Designing a minibinder against MerR

A proline in a loop stands out at this binding site on MerR from Pseudonardiales, flanked by strands and a helix that mix acidic and nonpolar side chains.

Target sequence: MTAYDVTVSREDNLWVAVVDGLAPAATDVEHFADLETEVRDLISGLTESDPDDFALRWHYLVGGEDVTEQIQRVLALESELRELQAARDRARNEAVSTLLKAGASQRAIGDVLNLSHQRVNQLINH

Starting binder, 65 residues: SLFERELEKFERRAYYLVRLASEKLEEMLDGIASGEYTEEDVLEYIDAVEENFEKLVASFIRRVQ

Predicted structure:
């Protein structure tokens, strides 16, 4: 699978992405969240490939300094947080189910799990 | 509209292509005396730039049809 190195920098209120190895190729977006889609669209058009048929390696420059490692660390932590939140939600749902089967009232469930009555009701009646 | 969106994307991408090509060519020409680049390297790069521009045009045309 082909991989492209993409260097991202900030210029004139735009995120500018330069694709290394395609000489020359670059694009921009106003919003960072749109960056991957626009870069994949650019490469797809130049190579006549599906936007999902290649990998991207991102490099981030701020004030001329390469901050890729720092950004990637933050993104990895954000991913771990999302996974932990999902695991907490699953555990909470299982606890509610178990307590209901044991005959606990909604009030008792809220007391045990430290949840408001409204929150318990939402979890049971979802 | 689709046409206006794709035209704007094409114009931005063409602008970057010309700017990056100009910067790289200046670097290469400065490096000929030192031996970092040859005249062959310059001609090869010019060909690559022309090919990429043609691909940008073709991509735009395909997307607005």

That proline is the target's P24, and both binder helices initially touch it. Helix 1 also meets the target's strands and its acidic E11, D28, E38 and D41, while helix 2 lies along the target helix near G45 and L46. All complex structures here are predicted, and effects on binding are computed from their interfaces rather than measured. Each mutant is made from, and compared with, the best design so far, called the template.

1. What does R63->K, near the end of binder helix 2, do? Predicted binding is stronger. The arginine forms a salt bridge with target D41 and hydrogen-bonds to its backbone, whereas lysine keeps only the salt bridge. Elsewhere, binder K9 gains a salt bridge to target E38 and binder R12 settles against target D28, so the benefit may come from a better seating of helix 1. This mutant becomes the template.

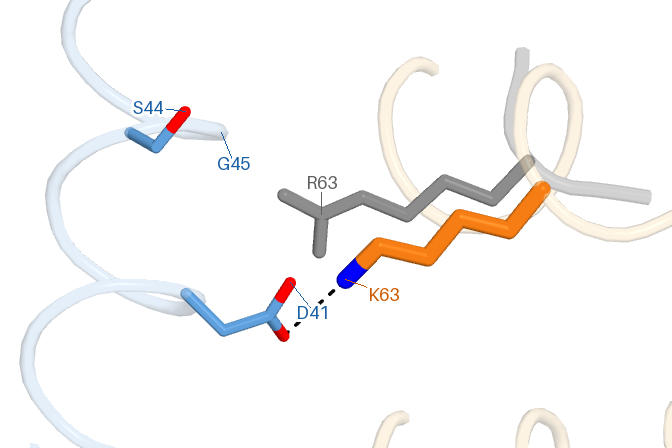
R63->K beside target D41, S44 and G45, with the old side chain in gray, the new one in orange and target residues in blue. The close-ups each come from a single predicted structure, whose polar contacts are dashed; the text goes by what most predictions agree on, which may be fewer bonds.

2. How does the binder fare with Y45->L in helix 2? There is a predicted loss. The tyrosine rests against A23 in the target loop, while leucine finds no lasting partner, and binder L20 shifts from target V18 to A25. The shorter side chain probably cannot reach the loop as the ring does. Y45 stays.

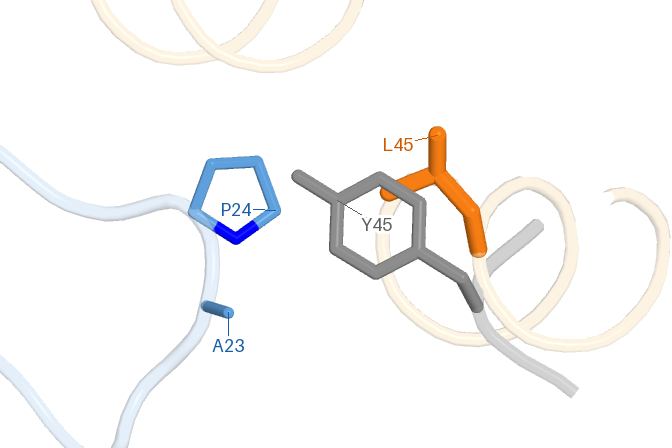
Y45->L with target A23 and P24.

3. What follows when K9->I in helix 1 is paired with K55->R in helix 2? Predicted binding is far weaker, and the template stands. Binder K9 forms salt bridges with target E38 and D41, and binder K55 touches target L46 and hydrogen-bonds to its backbone. The mutant cannot be placed reliably on the target, so its contacts are unknown. Removing a positive charge beside acidic residues is a plausible cause, but the two substitutions cannot be judged separately.

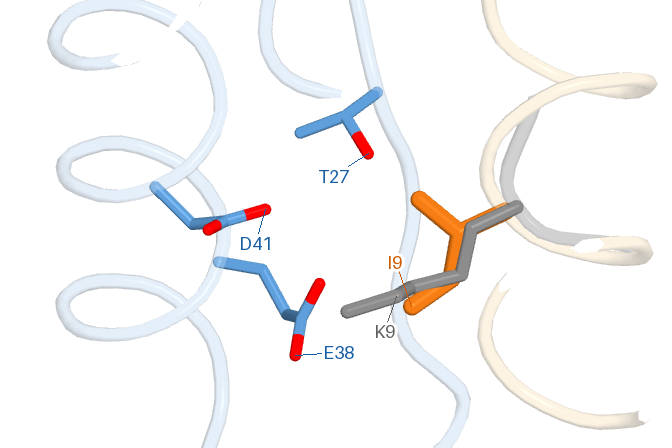
K9->I laid onto the template's pose, with target T27, E38 and D41.

4. What comes of making R13->L and Y16->D together in helix 1? The predicted loss is large. In the template, R13 pairs with target E38 and D41, hydrogen-bonds to T27 and the E38 backbone, and lies against T27 and L42. Binder Y16 covers target V16, A26, T27 and D28 and hydrogen-bonds to D28. No dependable complex emerges for the mutant, which is dropped. Leucine cannot make the polar bonds and aspartate brings negative charge near target D28, so either could be responsible.

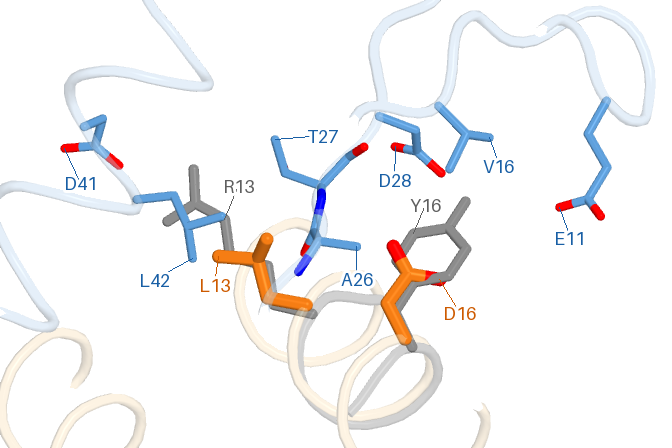
R13->L and Y16->D on the template's pose, with target E11, V16, A26, T27, D28, D41 and L42.

5. How does Y16->S alone affect the binder? Predicted binding is much weaker, and the mutant has no well-defined position on the target. Serine keeps a hydroxyl but is too short to span the strand surface from target V16 to D28 as tyrosine does. This single substitution shows that position 16 matters in its own right, probably because of the ring's broad packing. Y16 is retained.

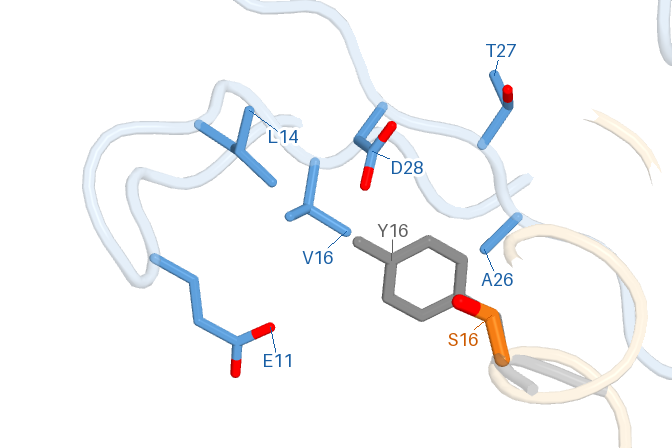
Y16->S overlaid on the template's pose, with target E11, L14, V16, A26, T27 and D28.

6. What is the effect of L20->R in helix 1 combined with N52->K in helix 2? The pair brings a large predicted loss and is discarded. Binder L20 sits against target V18 and P24, while binder N52 hydrogen-bonds to the backbone of target A23 and P24 and touches A23 and L46. The mutant's placement is too uncertain to read contacts from. Long, charged side chains may fit poorly around this largely nonpolar loop, though neither is tested alone.

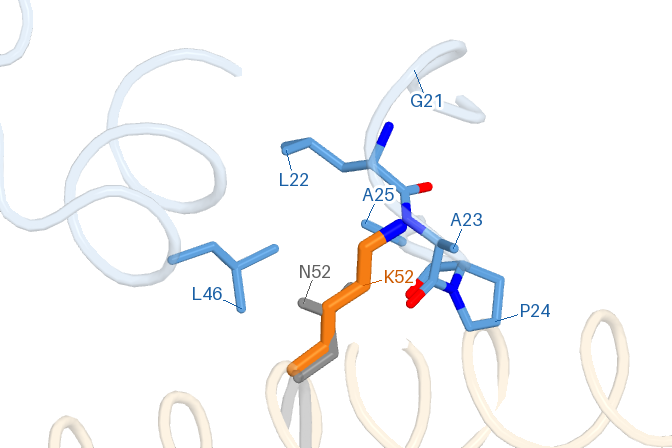
N52->K on the template's pose, with target G21, L22, A23, P24, A25 and L46.

7. What happens with R13->D in helix 1? Predicted binding becomes far weaker, with no trustworthy bound arrangement. The arginine links T27 on a target strand to E38, D41 and L42 on the target helix. Aspartate has much less reach and the same charge as E38 and D41, so it likely turns attraction into repulsion. The template keeps R13.

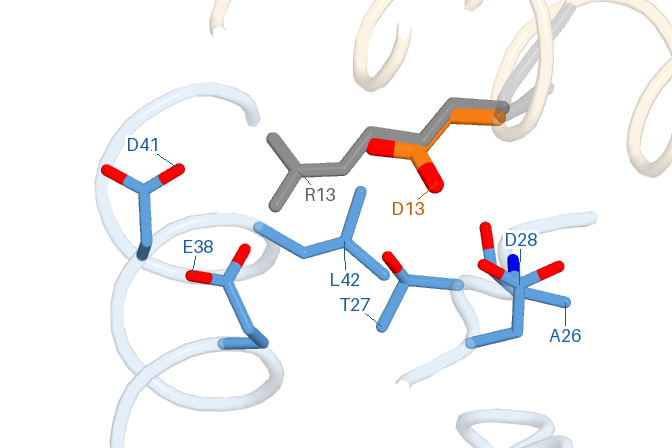
R13->D laid onto the template's pose, with target A26, T27, D28, E38, D41 and L42.

8. Where does K63->H in helix 2 leave the design? It suffers a large predicted loss. The lysine's salt bridge with target D41 gives way to a hydrogen bond from histidine, which is mostly uncharged at neutral pH. Binder R12 also loses its packing against target D28, and binder R13 lets go of target T27. Since both arginine and lysine do better, a positive charge appears important here. K63 remains.

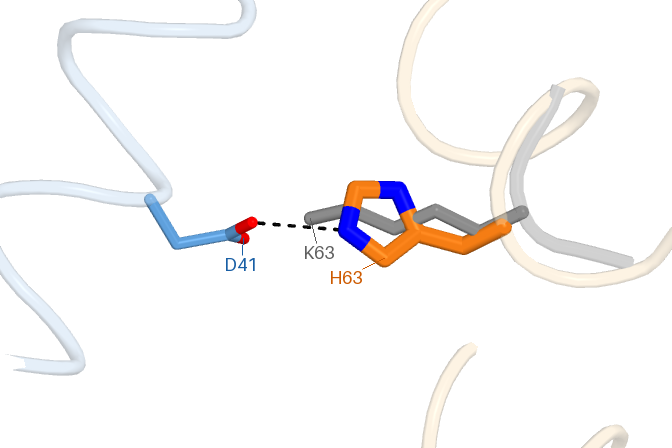
K63->H with target D41.

9. What does the binder's E11->L, in helix 1, bring? It gives a predicted gain. Neither side chain has a steady contact with the target, and packing is actually lost between binder R12, L20 and Y45 and target D28, V18 and A23, respectively. The contacts therefore do not explain the result. Leucine may favor the helix, or shedding a negative charge may suit an acidic site. L11 joins K63 in the new template.

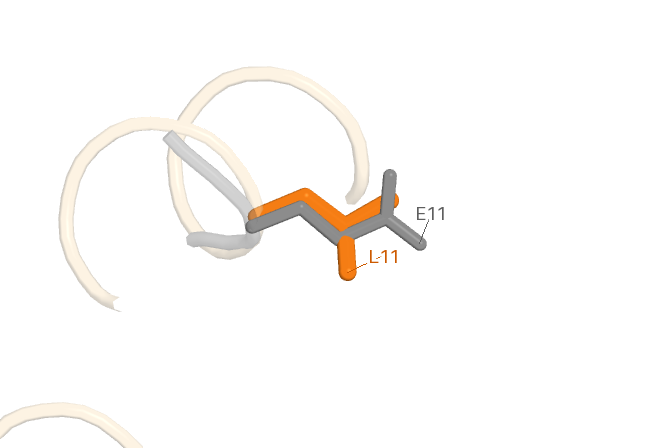
The binder's E11->L, with no target residue near enough to draw.

10. How do K9->R and L20->I, both in helix 1, work out? Together they make predicted binding weaker. Arginine preserves the salt bridges to target E38 and D41 and adds packing against D41, while isoleucine keeps target P24 and adds V18. Other contacts appear too, including a salt bridge from binder R12 to target E38, but binder R13 loses its hydrogen bond and packing with target T27. That may outweigh the additions, though it cannot be assigned to either substitution. Neither is kept.

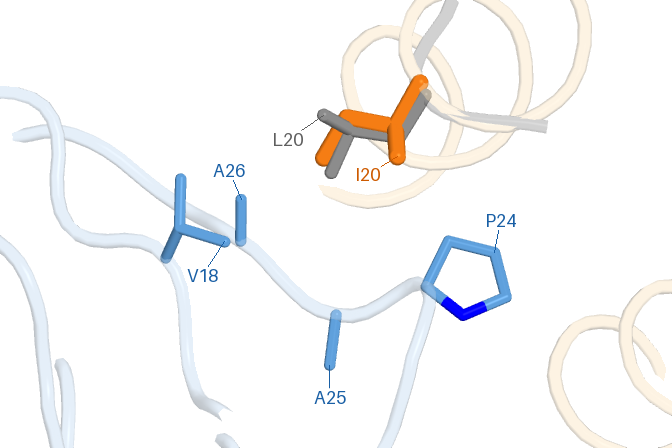
L20->I with target V18, P24, A25 and A26.

11. What results from S59->A in helix 2? Predicted binding is about the same. Serine only grazes target G45, and alanine rests against it more fully. A methyl group suits the exposed backbone of a glycine, but the extra contact seems too small to matter. The template keeps S59.

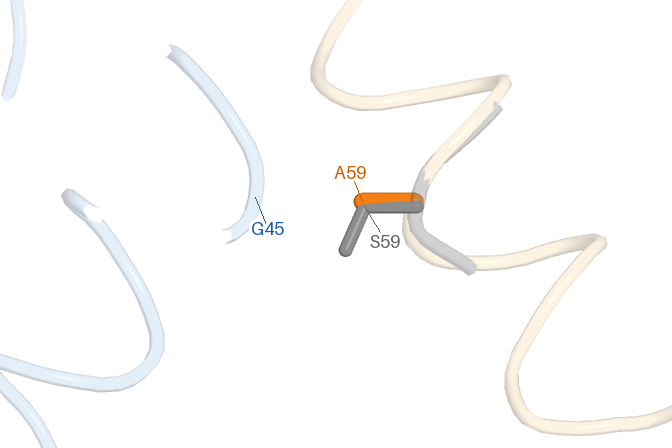
S59->A next to target G45.

12. How does the design respond to A14->V in helix 1 with E51->S in helix 2? Predicted binding grows stronger. Neither position contacts the target steadily before or after, and binder N52 loses its hydrogen bond to the backbone of target A23, so the contacts offer no explanation. Altered packing within the binder or the removal of another negative charge could contribute, but neither substitution can take the credit alone. Both enter the template.

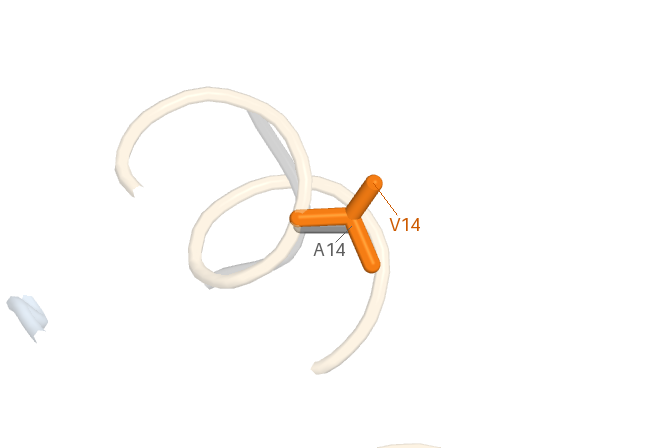
A14->V, with no target residue close enough to show.

13. What does A21->I do in binder helix 1? It causes a large predicted loss. Alanine just brushes target P24, whereas isoleucine presses against it, and binder Y45 and V49 lose their contact with that proline. Binder R13 also gives up its hydrogen bond to the target's E38 backbone. Despite new contacts from binder N52 to target A23 and from binder S59 and R62 to target G45, the added bulk seems to wedge the loop away from its other partners. A21 stays.

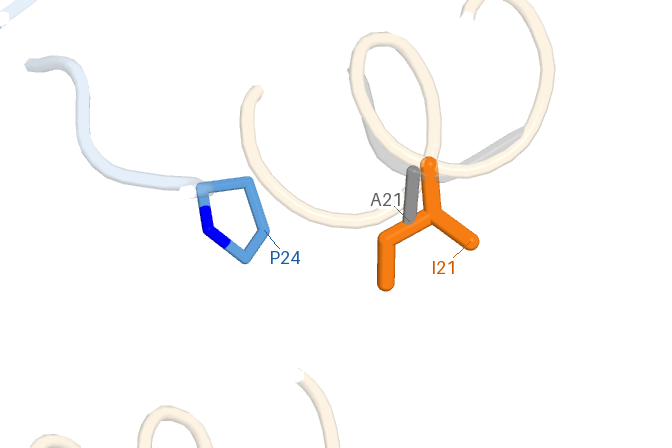
A21->I beside target P24.

14. How does V49->L in helix 2 compare with the template? The two are roughly level in predicted binding. Valine lies against target P24, while leucine only skims it, and binder L20 picks up a contact with target A25. These small shifts may cancel out. V49 is retained.

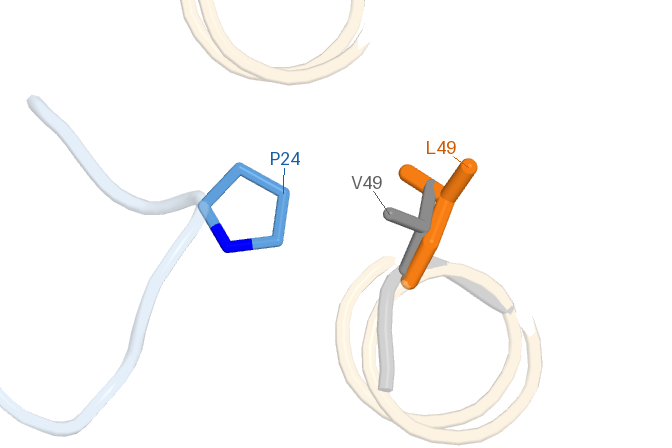
V49->L with target P24.

15. What follows from K9->H together with Y16->F in helix 1? The outcome is a predicted loss, so the template is unchanged. Binder K9 now forms its salt bridge with target E38 alone, and histidine hardly reaches that residue. Phenylalanine still covers target V16, A26, T27 and D28 but lacks the hydroxyl that bonds to D28. Either missing polar interaction could account for the result.

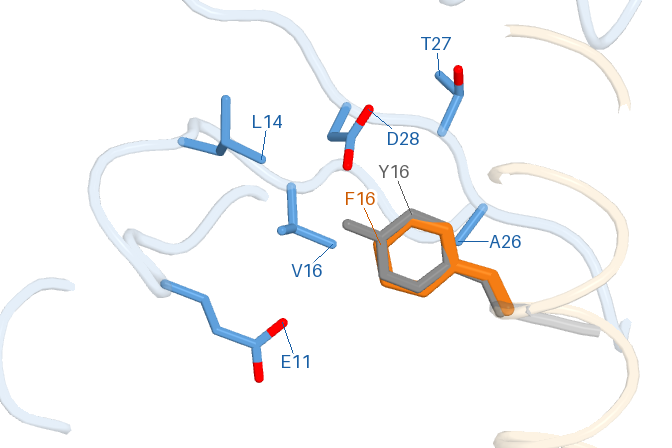
Y16->F with target E11, L14, V16, A26, T27 and D28.

16. What is the effect of Y45->F in helix 2? Predicted binding is essentially unchanged. Tyrosine rests on target P24 in this template, and phenylalanine does likewise. Taken with the earlier leucine mutant, this suggests that the ring matters here and the hydroxyl is dispensable. The template keeps Y45.

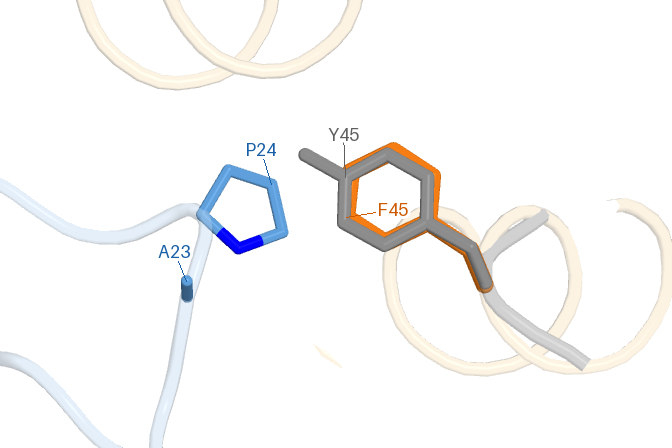
Y45->F near target A23 and P24.

17. How does the binder fare with K9->E in helix 1? Predicted binding is far weaker. The lysine pairs with target E38, whereas the glutamate mutant yields no reliable complex. Repulsion from target E38 and nearby D41 is the likely reason, which fits the poor showing of the double mutants carrying isoleucine or histidine here. Charge alone is no guarantee, since the double mutant with arginine also falls short. K9 stays.

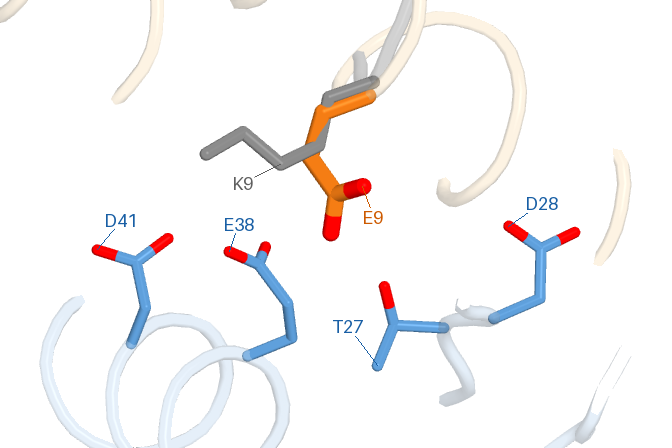
K9->E on the template's pose, with target T27, D28, E38 and D41.

The best design overall is mutant 12, which carries the binder substitutions R63->K, E11->L, A14->V and E51->S. Its predicted binding is far stronger than that of the starting design, and its interface is modelled with confidence.

Final sequence: SLFERELEKFLRRVYYLVRLASEKLEEMLDGIASGEYTEEDVLEYIDAVESNFEKLVASFIRKVQ

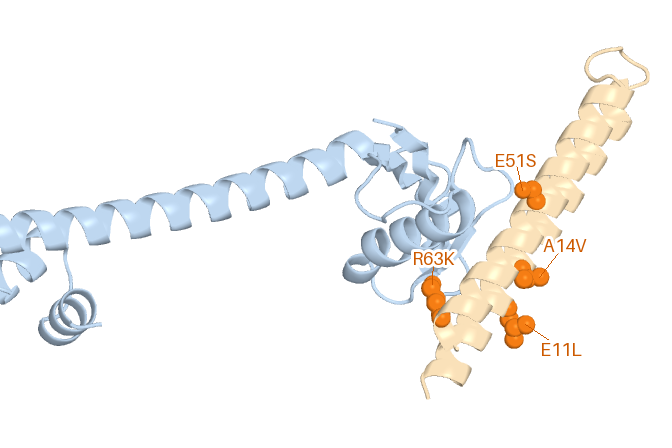
The whole final complex, with the target in pale blue, the binder in pale orange and the side chains that differ from the start as orange spheres.

The predictions favor a binder that meets MerR's acidic residues with positive side chains. Binder R13 is central, pairing with target E38 and D41 while holding T27. Around it, binder K9, R12, R19 and K63 pair with target E38, D28, E11 and D41, respectively, and lysine is preferred to arginine at position 63. The target's strands call for an aromatic ring at binder position 16, where tyrosine also supplies a hydrogen bond.

Around target P24, the predictions favor a snug nonpolar fit from the binder: leucine at 20, a small alanine at 21, an aromatic ring at 45, and valine or leucine at 49. Binder N52 hydrogen-bonds to the loop's backbone and joins K55 and L56 against target L46. Away from the interface, the mutants that remove binder glutamates bring predicted gains, for reasons that remain uncertain. The changes to avoid in the binder are negative charge at 9 or 13, loss of the ring at 16 or 45, histidine at 63, added bulk at 21, and long, charged side chains at 20 and 52 together.